Client: A tryptophan sits in one of the helices at the site I want a nanobody to cover. The target is a helix-turn-helix domain protein from Bacteroidota: MLFNLIGKSMAKREKVNLNRLRIVLAEKNKTNRWLAEQLGVTEGTVSKWATNTHQPTLETLYQISVLFKIDIHDLIESTLPKK

My starting nanobody is: QVQLVESGGGLVQPGGRLRLSCAASGFDFDLYNFQWYRQSPGTERELVAAIFSDGGETDYGDSVKGRFTISRDNAKTTVYLEMNSLKPEDTATYYCSAKRLLKTYWGRGTQVTVSS

A model of the two together, with the target as the first chain:
Amino acid sequence: MLFNLIGKSMAKREKVNLNRLRIVLAEKNKTNRWLAEQLGVTEGTVSKWATNTHQPTLETLYQISVLFKIDIHDLIESTLPKK
Amino acid sequence: QVQLVESGGGLVQPGGRLRLSCAASGFDFDLYNFQWYRQSPGTERELVAAIFSDGGETDYGDSVKGRFTISRDNAKTTVYLEMNSLKPEDTATYYCSAKRLLKTYWGRGTQVTVSS
């Protein structure tokens, strides 16, 4: 039934990547555990951010940018078309 | 001057409850994230719970999830840790910390002992 297929598709939302934390962690050769210790959060919380299942606050992104000495822009996916 | 003063620790039987308080002064309380850590002799300090500066999100270590609740009262500049279903393994010195950007302030700790 078309309604059932559409319902399943809408209920299984595709992950939308809003942050680049996983990429930045990999570039800086740092673990989720290391970052969790720096920020005073659990490793599970960092994992949810890195998988884009949940999002850090803007203040948290600022803190991460300071820790890594990078532009906060490096932690956020661009919304502009690539061309 | 910055102060974090923990209170509410003590001796309690297994299955009991305690409420810890962390009274803060000397800084803009609303801007800080707060954590409770604990440490037993011979072990590393362990994150117990965290609460973000917006007062909304909380985070719990696996060993206390479902038993402990962190909260904050911005009007009283105080952070709380409600501890339920206490176990001997929860015996430790409990420390409050306040963190903003890369600044971290620590309290002196309060002892919690859960009798065997």
């Amino acid at each position: 039934m078309l309604f059932n297929l559409i319902g399943k598709s809408m209920a299984k939302r595709e992950k939308v990547n809003l942050n680049r934390l996983r990429i930045v962690l990999a570039e800086k050769n740092k673990t989720n555990r290391w970052l969790a210790e720096q920020l005073g959060v659990t490793e599970g919380t960092v994992s949810k951010w890195a998988t884009n299942t949940h999002q850090p606050t803007l203040e948290t992104l600022y803190q991460i940018s300071v820790l890594f000495k990078i532009d906060i822009h490096d932690l956020i996916e661009s919304t502009l078309p690539k061309k | 001057q910055v102060q974090l003063v923990e209170s509410g620790g003590g001796l309690v039987q297994p299955g009991g409850r305690l409420r810890l308080s962390c009274a803060a002064s000397g800084f803009d309380f609303d801007l800080y994230n707060f954590q409770w850590y604990r440490q037993s002799p011979g072990t590393e300090r362990e994150l117990v719970a965290a609460i973000f500066s917006d007062g909304g999100e909380t985070d719990y270590g696996d060993s206390v999830k479902g038993r402990f609740t962190i909260s904050r009262d911005n009007a009283k500049t105080t952070v709380y840790l409600e501890m339920n279903s206490l176990k001997p393994e929860d015996t430790a010195t409990y420390y409050c910390s306040a963190k903003r950007l890369l600044k971290t302030y620590w309290g002196r700790g309060t002892q919690v002992t859960v009798s065997s």

Consultant: Every structure and outcome here is computed, not measured, with changes in binding reflecting how a model rates each variant's interface. Numbering runs sequentially along each chain, and all changes are to the nanobody.

Client: Which is predicted to bind more tightly, the Asp59Thr variant or the starting design?

Consultant: The starting design. In CDR2, Asp59 hydrogen-bonds to target Thr42, including its backbone, and to Thr45. With threonine the model finds no reliable pose, probably because a hydroxyl cannot replace a carboxylate that accepts several bonds.

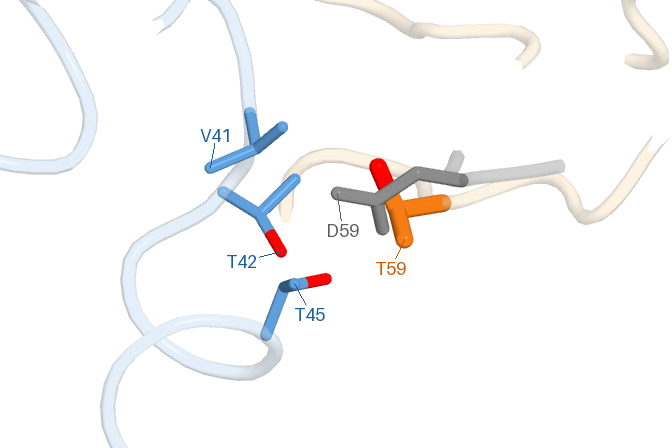
Asp59Thr near target Val41, Thr42 and Thr45, with the old side chain gray, the new one orange and target residues blue. Dashes in these pictures mark polar contacts in a single prediction; the text goes by what most predictions agree on, which may be fewer bonds.

Client: True or false: Gly55Asn leaves predicted binding about the same.

Consultant: True. Gly55 in CDR2 has no lasting contact, and asparagine only grazes target Thr57. The starting design stays.

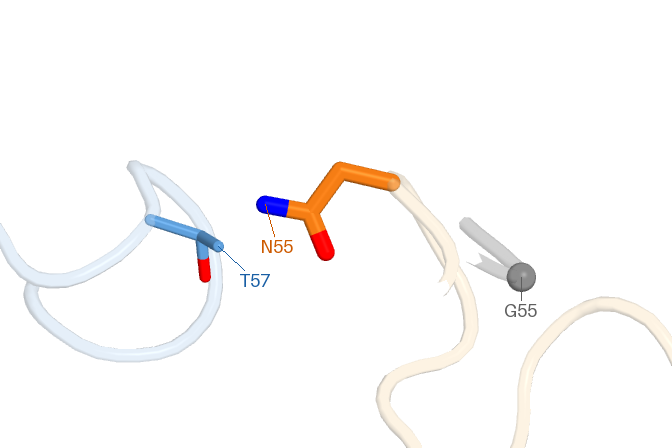
Gly55Asn near target Thr57, with the old binder laid onto the new pose.

Client: What does Asp59Leu do to binding?

Consultant: It is predicted to weaken it, and the pose becomes uncertain. Leucine has roughly aspartate's shape but cannot hydrogen-bond through its side chain to target Thr42 and Thr45, so polarity seems to matter.

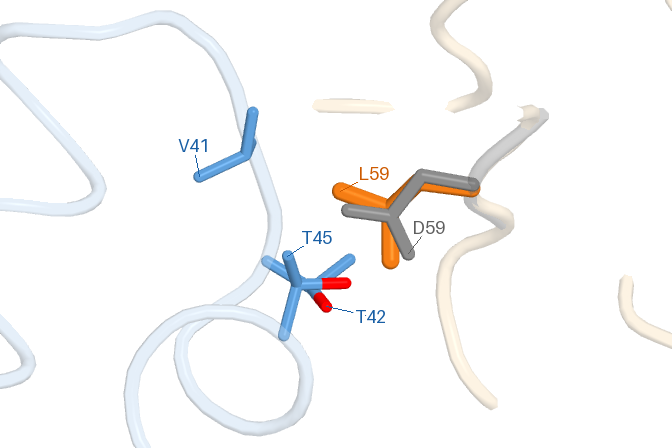
Asp59Leu near target Val41, Thr42 and Thr45, with the variant laid onto the earlier pose.

Client: Which does the model favor, Arg100Tyr or the starting design?

Consultant: Arg100Tyr, by a wide margin, making it the best design so far. In CDR3, arginine brushes target Glu59 and Gln63, while tyrosine brushes only Gln63. Elsewhere, nanobody Glu44 gains a salt bridge to target Arg33. The local contacts hardly explain the gain; perhaps the ring steadies the loop.

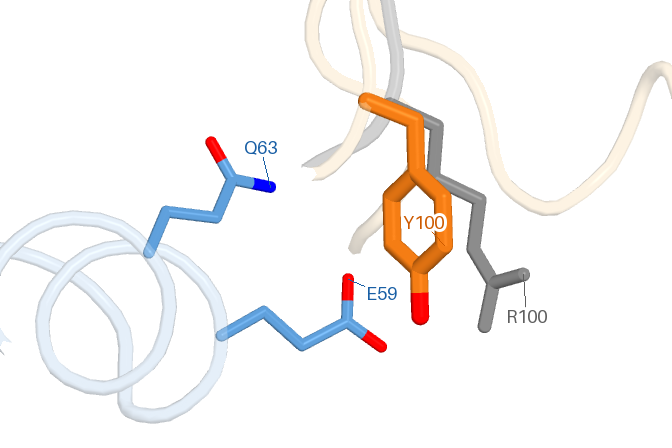
Arg100Tyr beside target Glu59 and Gln63.

Client: Suppose I claim Phe52Ile binds about as well as that design.

Consultant: False; predicted binding is far weaker. Both CDR2 side chains rest against target Val41 and Trp49, but the surroundings shift. Nanobody Asn33, Gln35 and Lys99 gain hydrogen bonds to the target backbone, while Asp59 loses its bond to Thr42's backbone, Leu47 leaves target Val41, and the salt bridge goes. The broad ring probably seats the nanobody better.

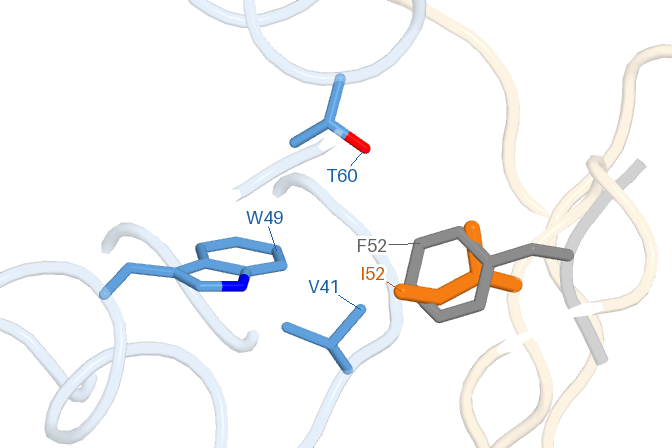
Phe52Ile beside target Val41, Trp49 and Thr60.

Client: What follows from Glu57Gln?

Consultant: Essentially no change in predicted binding, so it is not kept. Glu57 in CDR2 hydrogen-bonds to target His54, whereas glutamine just skims target Thr57. The Glu44 salt bridge also disappears, suggesting neither bond is essential.

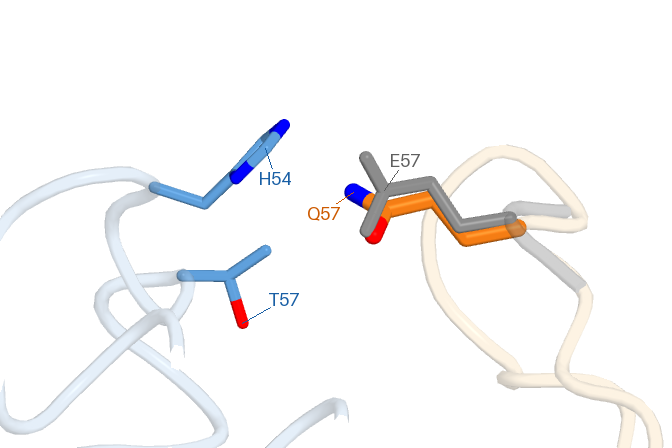
Glu57Gln near target His54 and Thr57.

Client: Between Ser53Leu and the best design so far, which binds more tightly?

Consultant: The best design so far is predicted to, by a lot. Both residues make only glancing contact with target Glu59, so the contacts don't explain it. Leucine's bulk may disturb CDR2.

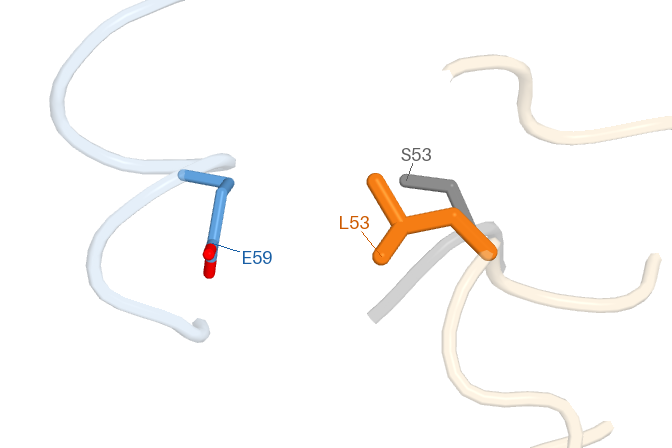
Ser53Leu near target Glu59.

Client: Is it true that Gln35Thr binds about equally well?

Consultant: No, it is predicted to bind worse. Gln35 in CDR1 lies against target Gly40. Threonine hydrogen-bonds to that glycine's backbone instead, and framework Leu47 shifts from target Thr42 to Gly40. The shorter side chain may draw the surfaces into a poorer fit.

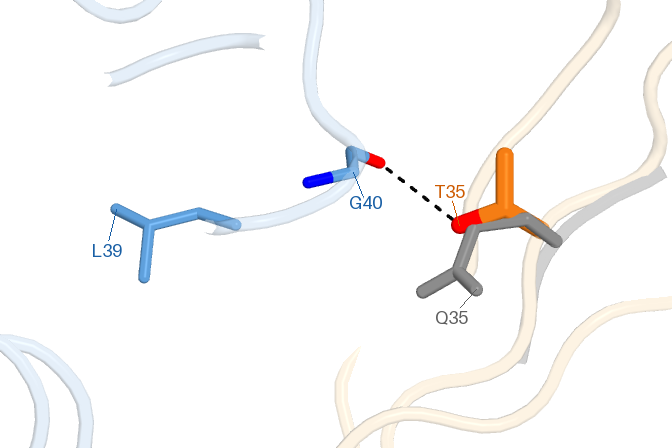
Gln35Thr beside target Leu39 and Gly40.

Client: What does Gly55Asn do with Tyr100 present?

Consultant: Predicted binding strengthens, and Gly55Asn/Arg100Tyr becomes the best design so far. Asparagine again only grazes target Thr57, where glycine has no stable contact, so the contacts leave the gain unexplained. Since it is neutral in the starting design, the benefit may depend on context.

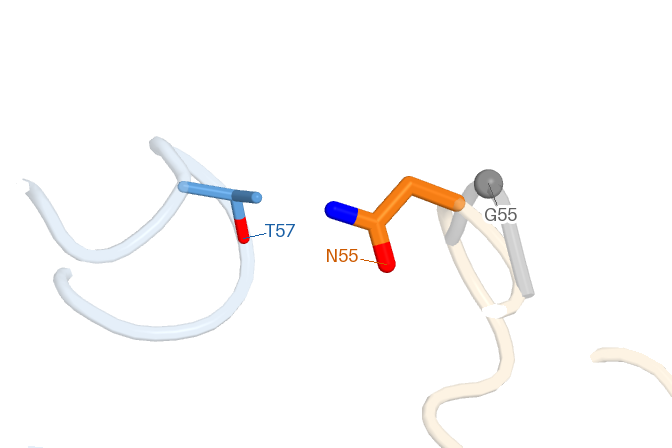
Gly55Asn beside target Thr57.

Client: Which comes out ahead, Glu57Pro or that design?

Consultant: That design; proline is predicted to bind far worse. It trades the hydrogen bond to target His54 for contact with Thr57, and nanobody Asp54 loses its hold on target Thr57 and Glu59. Glutamine gives up the His54 bond harmlessly, so proline's rigid backbone is the likelier cause.

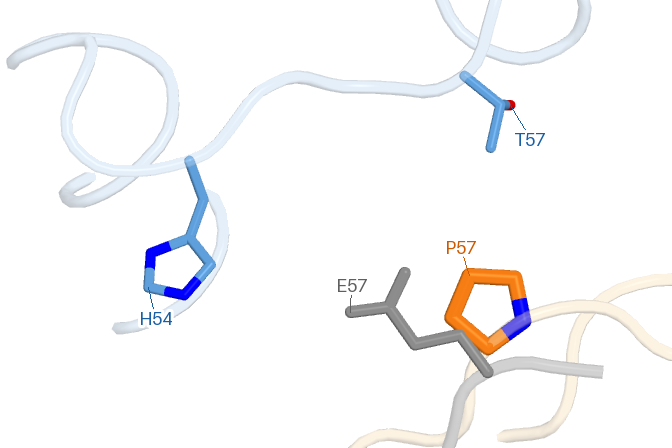
Glu57Pro near target His54 and Thr57.

Client: True or false: Phe52Val makes little difference.

Consultant: False; binding is expected to be much weaker, with no dependable pose. Valine is smaller than isoleucine and presumably covers too little of target Val41 and Trp49 to replace the ring.

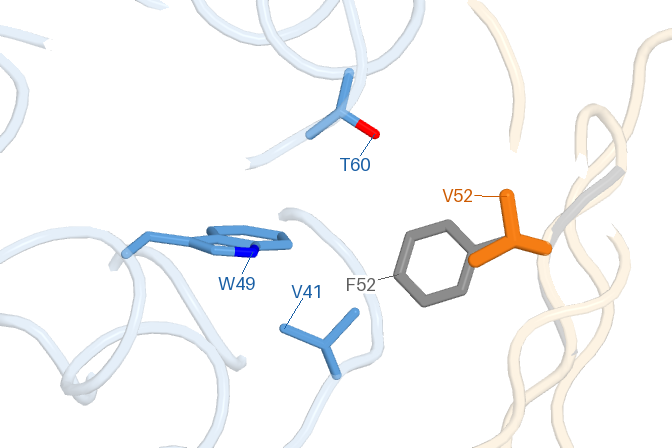
Phe52Val near target Val41, Trp49 and Thr60, with the variant laid onto the earlier pose.

Client: What is the consequence of Gln35Ser?

Consultant: Much weaker predicted binding, and the model cannot place the nanobody with confidence. Like threonine, serine is shorter than glutamine, which suggests that length helps this position settle against target Gly40.

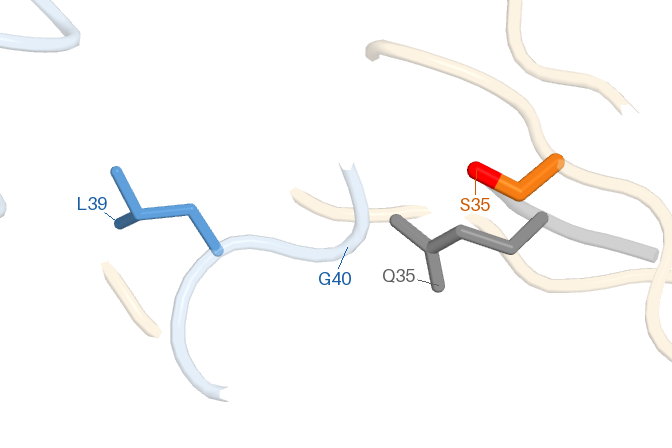
Gln35Ser near target Leu39 and Gly40.

Client: How does Tyr100Pro compare with the best design so far?

Consultant: It is predicted to bind far less tightly. In that design Tyr100 leans on target Gln63, while proline holds no contact. Its neighbors suffer too: Lys99 leaves target Gly40, and Leu101 loses target Tyr62 and its backbone hydrogen bond to Gln63. Proline probably distorts CDR3.

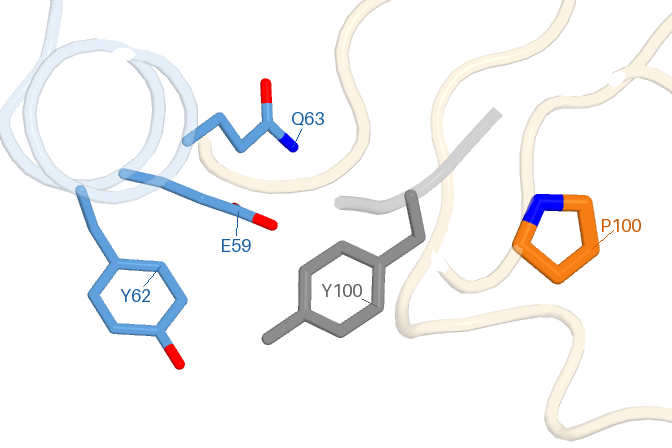
Tyr100Pro near target Glu59, Tyr62 and Gln63.

Client: Would Asp54Ser bind about equally well?

Consultant: No, the prediction is weaker binding. Asp54 in CDR2 hydrogen-bonds to target Thr57 and sits against both it and Glu59. Serine keeps only the Glu59 contact, apparently being too short to reach Thr57.

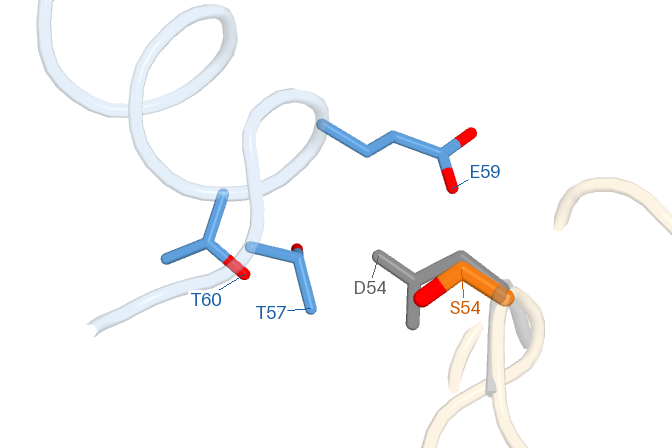
Asp54Ser beside target Thr57, Glu59 and Thr60.

Client: What does Phe52Ile do with Asn55 present?

Consultant: Predicted binding falls sharply. Isoleucine still meets target Val41 and Trp49, and the same new hydrogen bonds to the target backbone appear. But Leu47 again leaves Val41, Asp59 loses its bond to Thr42's backbone, and Lys99 comes off Gly40. Extra hydrogen bonds do not seem to compensate for the ring.

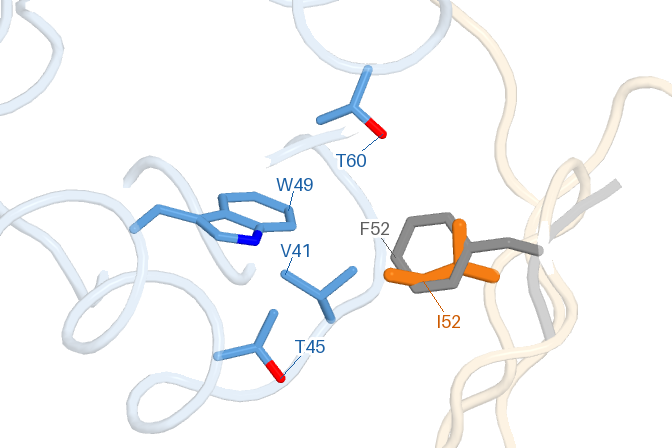
Phe52Ile beside target Val41, Thr45, Trp49 and Thr60.

Client: Which binds more tightly, Leu101Met or the best design so far?

Consultant: The model strongly favors the best design so far. Leu101 in CDR3 nestles against target Tyr62, Gln63 and Val66. Methionine loses Val66 and the backbone hydrogen bond to Gln63, Tyr100 slips off Gln63, and nanobody Asp54 sits close to the like-charged target Glu59. Branched leucine seems to fit this patch better than a flexible chain.

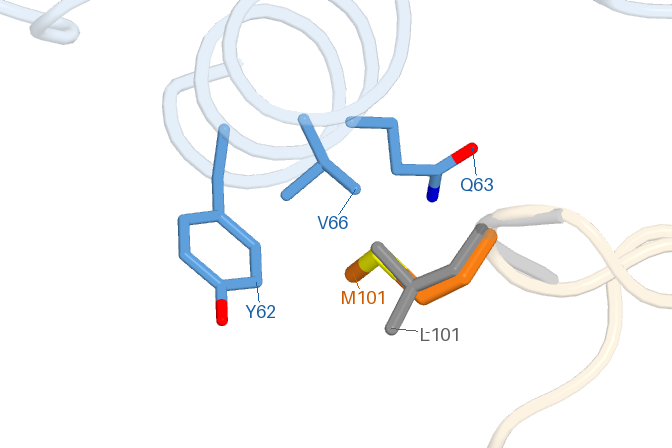
Leu101Met beside target Tyr62, Gln63 and Val66.

Client: True or false: Asp54Gly leaves binding about the same.

Consultant: False; it is predicted to bind worse. Without a side chain, the position loses both target Thr57 and Glu59. As with serine, the missing hydrogen bond to Thr57 is a plausible reason.

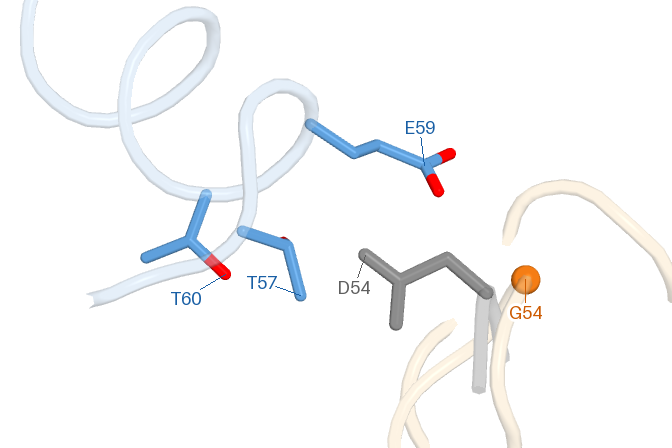
Asp54Gly near target Thr57, Glu59 and Thr60.

Client: Which design is best overall?

Consultant: Gly55Asn/Arg100Tyr, predicted to bind far better than the start, with a confidently modelled interface: QVQLVESGGGLVQPGGRLRLSCAASGFDFDLYNFQWYRQSPGTERELVAAIFSDNGETDYGDSVKGRFTISRDNAKTTVYLEMNSLKPEDTATYYCSAKYLLKTYWGRGTQVTVSS

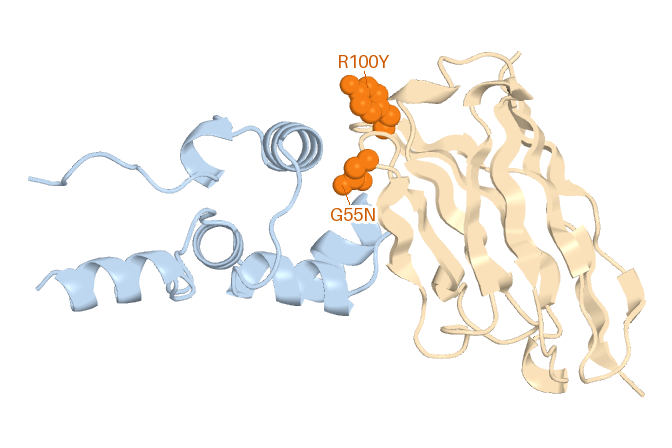
The final complex, with the target pale blue, the binder pale orange and the side chains changed from the start as orange spheres.

Client: What does this target want from a binder?

Consultant: The predictions favor aromatic Phe52 against target Val41 and Trp49, and carboxylates facing its threonines: Asp59 for Thr42 and Thr45, Asp54 for Thr57. They favor the long Gln35 over target Gly40, Tyr100 beside Gln63, and branched Leu101 on Tyr62, Gln63 and Val66. Asn55 helps alongside Tyr100, and position 57 tolerates glutamine. Nanobody Leu47, Lys99 and Leu102 also contact the target, but no variant tests them.

The predictions disfavor smaller aliphatic residues at 52, shorter side chains at 35 or 54, threonine or leucine at 59, leucine at 53, methionine at 101, and proline at 57 or 100.